The target was an H-NS histone family protein from Paraburkholderia.

Target sequence: MAASMSKPTFKELKAQLDALNQRIEAQRAHELAEAIATCKEIIELFGLNAFDLGLIRTQQVPPRRAAPPTFRSHVPTSPAPARFRNPATGETWSGRGRPPDWIAVAEDRDDYLIA

Starting binder sequence: SPPYYANGNLDGLSDEQIIDALSEVFSSPEKVENMRRAIVRRVGSPEIADRLVERVRRALAKARAEMA

The predicted pose of the binder on its target:
């Protein structure tokens, strides 16, 4: 029913504001839920874990005892002095730039520090 | 305290935990690259992985804005 259009009362204005606020919060809740669902979907669909993302470091057995696949053959290491050494493979890292996987997954990189 | 993902598992996280974990990933270009590479390994397409990472970035930004 179309009520009076010319002069809304205080109570009518307050009710309209309250209704709009409720709609805003419902839309906000819906959009938040959708955004979170997107994040969860991708994590679950692809089985992403904290180790894959680099969120945690662990003291793991080095991934390679034999010939490394590409790291040593594709990217020549700068002649910068090494600060870290992987004792299982003999690989070194200067401490600059992107860390190698054995540093990135390490729980405590001081275990690899060259004295 | 140890983070809730300390055992490596990201399944079943609460909404707040998902946002917190992904915020840490997107705070570091190295971690974002790790995420992208993990997706490439699973889908076999760098182009699809790039789109998925960007989709997560936008969703995370929206979720953080709505919670602020």
């Amino acid at each position: 029913m179309a009520a009076s259009m010319s002069k809304p009362t205080f109570k009518e204005l307050k009710a309209q504001l309250d209704a709009l606020n409720q709609r805003i919060e419902a839309q906000r809740a819906h959009e938040l839920a959708e955004a979170i669902a997107t994040c969860k979907e991708i994590i679950e669909l692809f089985g992403l874990n904290a180790f894959d993302l680099g969120l945690i470091r662990t003291q793991q057995v080095p991934p390679r005892r034999a010939a490394p696949p590409t790291f040593r053959s594709h990217v020549p290491t700068s002649p910068a002095p090494a600060r870290f050494r992987n004792p299982a493979t003999g690989e070194t890292w200067s401490g600059r730039g992107r860390p190698p996987d054995w540093i990135a997954v390490a729980e405590d990189r001081d275990d690899y520090l060259i004295a | 305290s140890p983070p809730y993902y300390a055992n490596g598992n990201l399944d079943g996280l609460s909404d707040e935990q998902i946002i917190d974990a992904l915020s840490e990933v997107f705070s570091s270009p190295e971690k974002v690259e790790n995420m992208r590479r993990a997706i490439v390994r699973r889908v076999g397409s760098p182009e699809i992985a790039d789109r998925l990472v960007e989709r997560v970035r936008r969703a995370l930004a929206k979720a953080r804005a709505e919670m602020a």

Every structure and every verdict on binding here came from computation, and none was measured.

The first candidate carried M35Q, in the binder's second helix, and was predicted to be damaging. Methionine had rested against the target's L53. With glutamine, the binder could not be placed reliably, so there were no new contacts to read. A polar amide was plausibly a poor partner for a leucine side chain. The starting design remained the reference, the best design so far and the basis for the next swap.

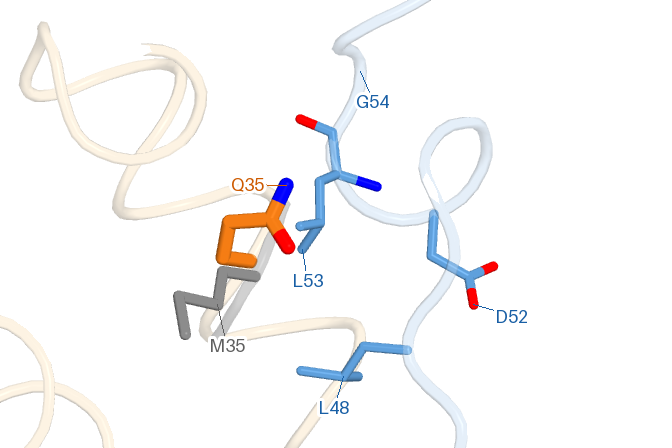
Binder swap M35Q, laid onto the earlier pose, with the old side chain in gray, the new one in orange and target residues L48, D52, L53 and G54 in blue. Only one of the repeated predictions is pictured each time, with dashes for its possible hydrogen bonds; a bond that most other predictions lack is treated as absent in the text.

L52M, in the binder's third helix, was predicted to be strongly advantageous. Both leucine and methionine lay against the target's F46. Nearby, binder I39 moved from target L48 to F46, while binder L10 lost target A50 and binder R42 lost its hydrogen bond to the backbone of target G47. The flexible, unbranched methionine may have let the binder settle better around the aromatic ring, although the contacts did not explain so large a gain. This candidate became the reference.

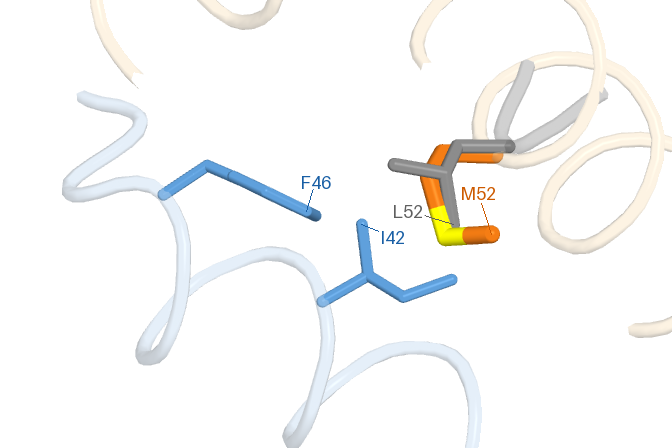
Binder swap L52M, with target residues I42 and F46.

One turn along that helix, V56L came out as damaging in the prediction. Valine had touched the target's I42, and leucine reached C39 as well. Binder L10 and M35 picked up target A50 and L48, respectively, while binder N34 lost target L53. Perhaps the larger side chain disturbed an already snug fit.

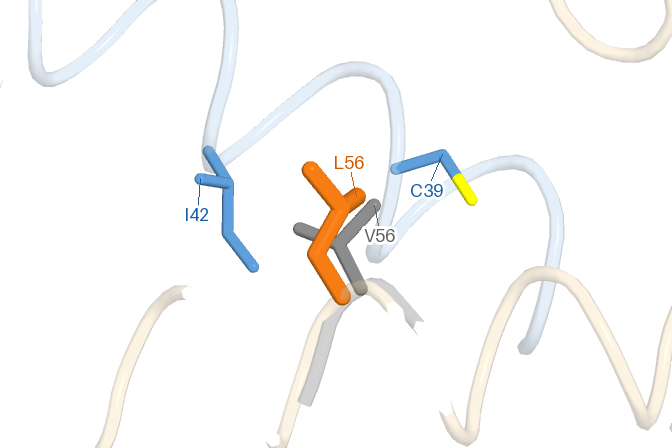
Binder swap V56L beside the target's C39 and I42.

For L10Y, in the loop before the binder's first helix, the predicted effect was severely damaging. Leucine had sat against the target's I43 and N49. Tyrosine kept I43 but traded N49 for L53, and binder K62 no longer packed against target E31. A bulky ring with a polar tip probably fitted this spot less well than a compact aliphatic group.

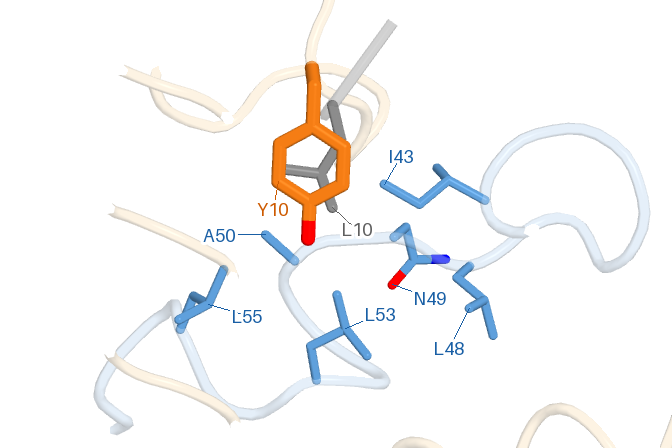
Binder swap L10Y, overlaid on the new pose, with target I43, L48, N49, A50, L53 and L55.

Back in the binder's second helix, M35F was predicted to be damaging. Phenylalanine kept methionine's contact with target L53 and added L48, while binder R42 also reached L48 and regained its hydrogen bond to the backbone of target G47. These added contacts did not account for the decline. Taken with the glutamine result, it suggested that the position needed a side chain both nonpolar and pliable.

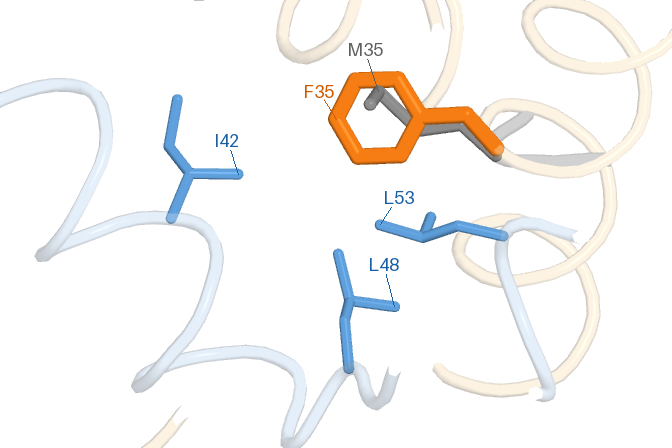
Binder swap M35F, overlaid on the new pose, among target I42, L48 and L53.

The swap D15L, in the binder's first helix, had a damaging predicted effect. Aspartate had touched the target's I36 and formed a salt bridge with its K40. Leucine kept I36 and reached target L32, but could not pair with the lysine. The backbone of binder L13 bonded to K40 instead, binder L22 lost target I43, and binder D11 came near the like-charged target E44. The salt bridge was apparently worth more than the added hydrophobic contact.

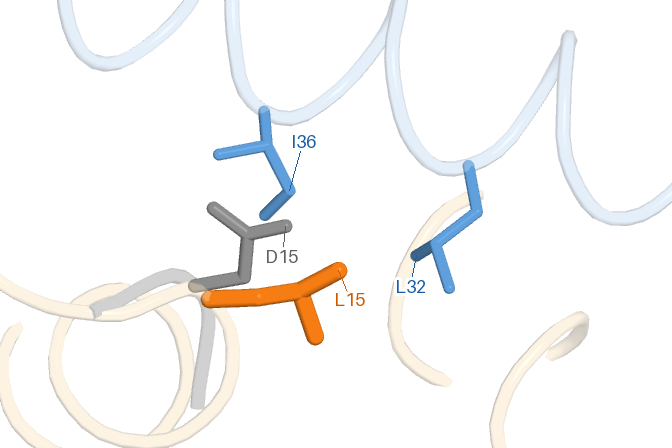
Binder swap D15L, overlaid on the new pose, next to target L32 and I36.

R42T, in the binder's second helix, was predicted to be tolerated, ranking about level with the reference. Arginine had leaned on the target's F46, and the much shorter threonine did the same. The arginine's salt bridge to target D52, seen in the starting design, was not among its contacts in this reference, which may explain why the charge was dispensable. The swap was not carried forward.

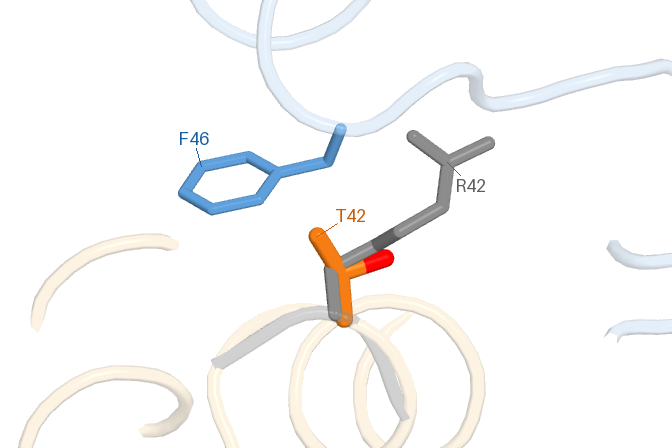
Binder swap R42T, overlaid on the new pose, with the target's F46.

With Y5V, in the binder's opening loop, the prediction was essentially unchanged. Tyrosine had covered the target's A50, L55 and I56, whereas valine only grazed I56, and binder K31 also lost L55. However, the neighbouring binder Y4 took up contacts with A50 and L55, and this stand-in ring may have been why the swap was tolerated. The reference kept its tyrosine.

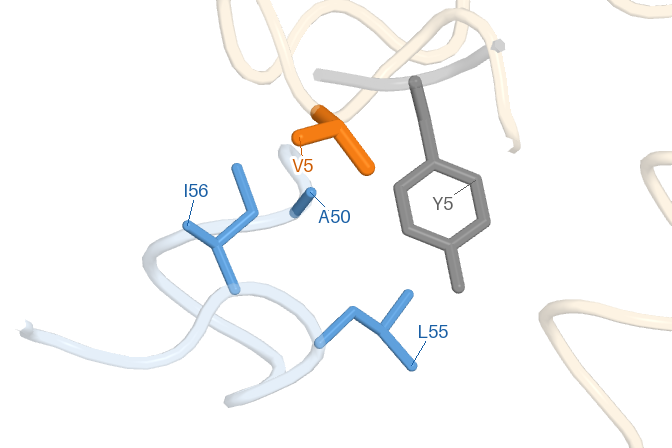
Binder swap Y5V, with target residues A50, L55 and I56.

Further along that loop, D11L was predicted to be advantageous. Aspartate had made no lasting contact with the target, but leucine settled against the target's K40, I43 and E44. Binder L10 also recovered target A50, and binder R42 formed a hydrogen bond to the backbone of target L45. Lysine and glutamate have nonpolar stems, which probably joined I43 in offering leucine a hydrophobic surface, and removing a negative charge near E44 may have helped too. This candidate, carrying L52M and D11L, became the reference.

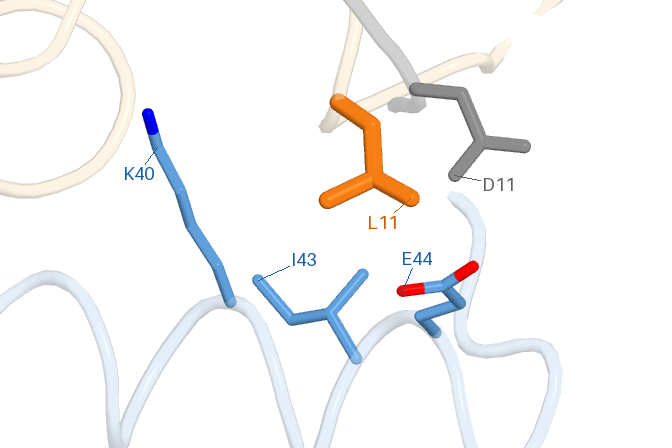
Binder swap D11L beside the target's K40, I43 and E44.

G8Y, in the same binder loop, was tolerated, with no appreciable predicted change. Glycine had formed a main-chain hydrogen bond with the backbone of target A50. Tyrosine preserved it and added contact with target N49. The backbone pairing seemed to matter more here than the side chain, and glycine stayed.

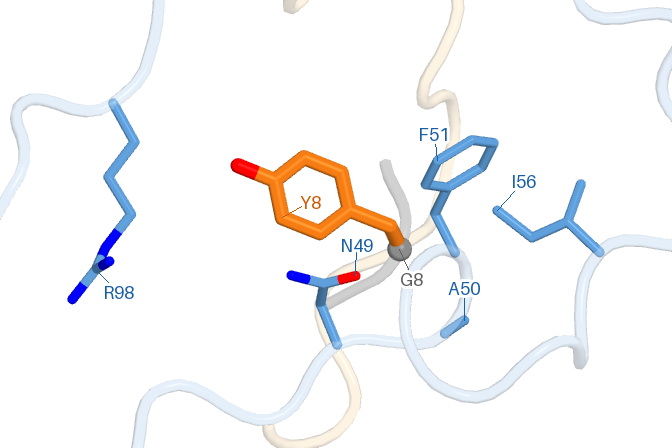
Binder swap G8Y, overlaid on the new pose, with target N49, A50, F51, I56 and R98.

The candidate with K31L, in the binder's second helix, was predicted to be neutral. Lysine had lain along the target's G54 and L55, and leucine retained only G54. Meanwhile, binder N34 gained a hydrogen bond to the backbone of target L53. The loss and the gain may have cancelled, and the reference stood.

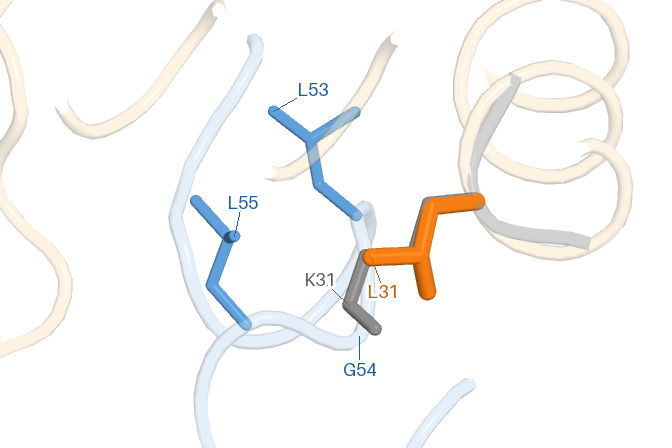
Binder swap K31L, overlaid on the new pose, near target L53, G54 and L55.

V43I, further along that helix, was predicted to be tolerated, without benefit. Valine and isoleucine each touched the target's F46, and no other contact changed. There appeared to be room for an extra carbon but little use for it, so the binder kept valine.

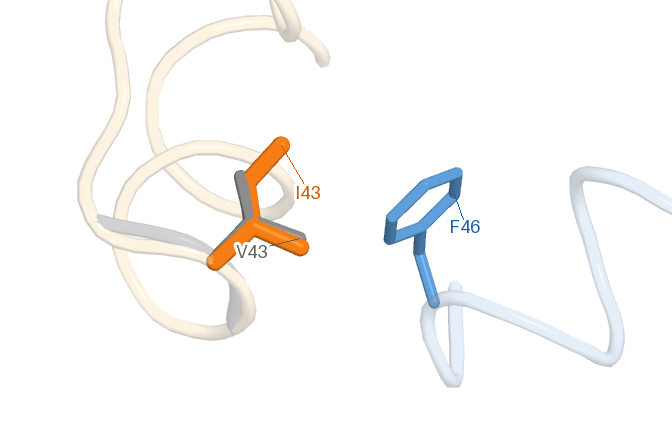
Binder swap V43I, overlaid on the new pose, beside target F46.

In the binder's first helix, D15F was predicted to be severely damaging. Aspartate had contacted target I36 and paired with target K40, but the phenylalanine variant gave no trustworthy arrangement of the complex to compare. Like leucine before it, phenylalanine removed the charge needed for the salt bridge. Its bulk may have added to the penalty.

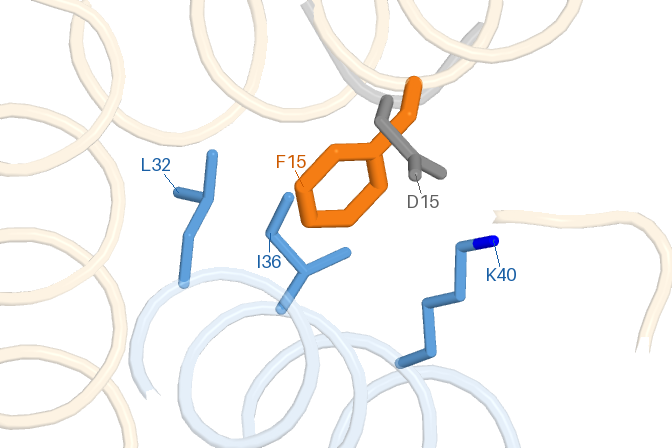
Binder swap D15F, laid onto the earlier pose, with target L32, I36 and K40.

M67F, at the end of the binder's third helix, emerged from the prediction as damaging. Methionine had nestled against the target's L32, while phenylalanine merely brushed that residue and target R28. A new contact between binder M52 and target I42 did not make up the difference. The rigid ring was presumably unable to follow the surface as methionine had.

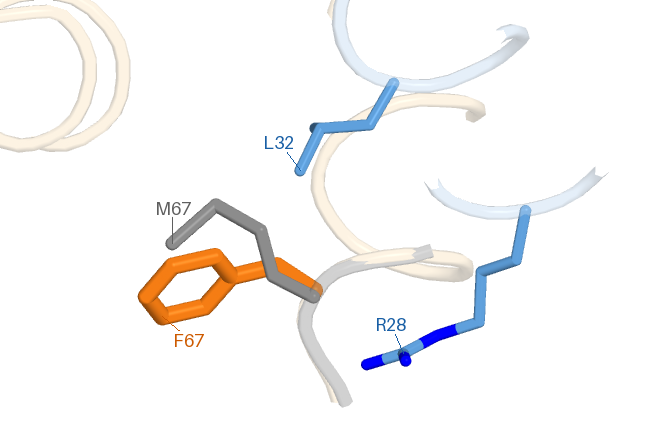
Binder swap M67F, overlaid on the new pose, next to target R28 and L32.

For Y5D, in the binder's opening loop, the predicted result was highly damaging. Tyrosine's contacts with target A50, L55 and I56 disappeared, aspartate found no stable partner, and the binder shifted on the target. Binder G8 lost its backbone bond to A50, binder L10 left target N49 and A50 for K40, and binder L11 reached N49. Binder Y4, which had filled in when valine was tried, now met target E44. The position thus seemed to accept a smaller nonpolar residue, but not a negative charge facing a hydrophobic patch.

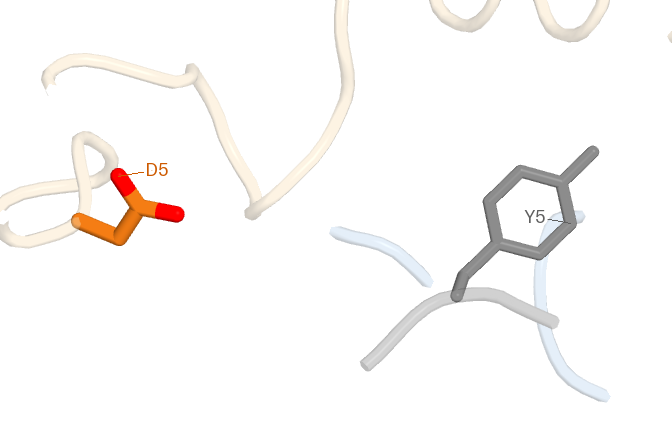
Binder swap Y5D, overlaid on the new pose, with no target residue near enough to be drawn.

E24R, in the binder's first helix, was tolerated, leaving predicted binding about where it had been. Both glutamate and arginine rested on the target's L55, and binder N34 gained a hydrogen bond to the backbone of target L53. The contact with leucine probably used the side chain's carbon stem, making the sign of the charge unimportant. The swap was not kept.

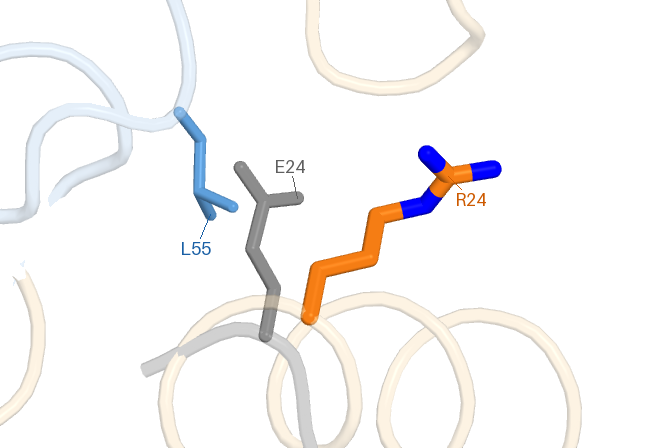
Binder swap E24R, with target residue L55.

Near the end of the binder's third helix, E66L was predicted to be advantageous. Glutamate had touched the target's R28, E31 and L32, which placed its negative charge close to that of E31. Leucine kept the same neighbours, and its backbone formed a hydrogen bond to R28, although binder R42 lost its bond to the backbone of target L45. Relieving the repulsion while preserving the packing was the likely benefit. This candidate became the reference.

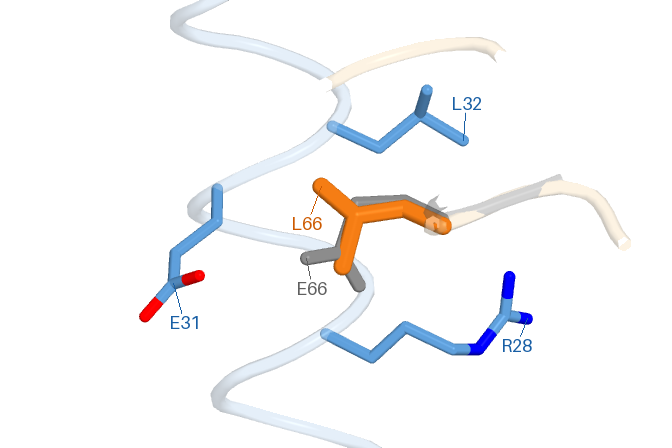
Binder swap E66L, overlaid on the new pose, among target R28, E31 and L32.

That candidate, combining L52M, D11L and E66L, was the best overall. It ranked far above the starting design in predicted binding, and its interface was modelled with confidence.

Final binder sequence: SPPYYANGNLLGLSDEQIIDALSEVFSSPEKVENMRRAIVRRVGSPEIADRMVERVRRALAKARALMA

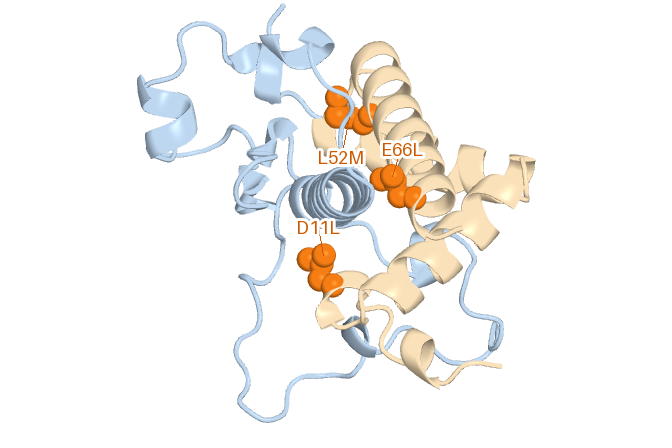
The whole final complex, with the target in pale blue, the binder in pale orange and the side chains that differ from the start as orange spheres.

What the predictions favored against this target was well-fitted nonpolar coverage of its surface from R28 to I56. The target's F46 was surrounded by binder I39, R42, V43 and M52, with methionine much preferred to leucine at position 52. Leucines at binder positions 10 and 11 covered target I43 and its neighbours, and leucine at binder position 66 suited target R28, E31 and L32. Flexible methionines were favored at binder position 35, against target L48 and L53, and at position 67, against target L32. Binder position 5 called for a hydrophobic side chain facing target A50, L55 and I56.

Among polar features, the predictions favored keeping binder D15 opposite target K40, and probably the backbone bond from binder position 8 to target A50. Binder positions 8, 24, 31, 42 and 43 each accepted the one alternative tried. The things to avoid in the binder were acidic residues at positions 5, 11 and 66, a polar amide at 35, hydrophobic replacements at 15, and bulkier side chains at 10, 35, 56 and 67, even when they touched more of the target.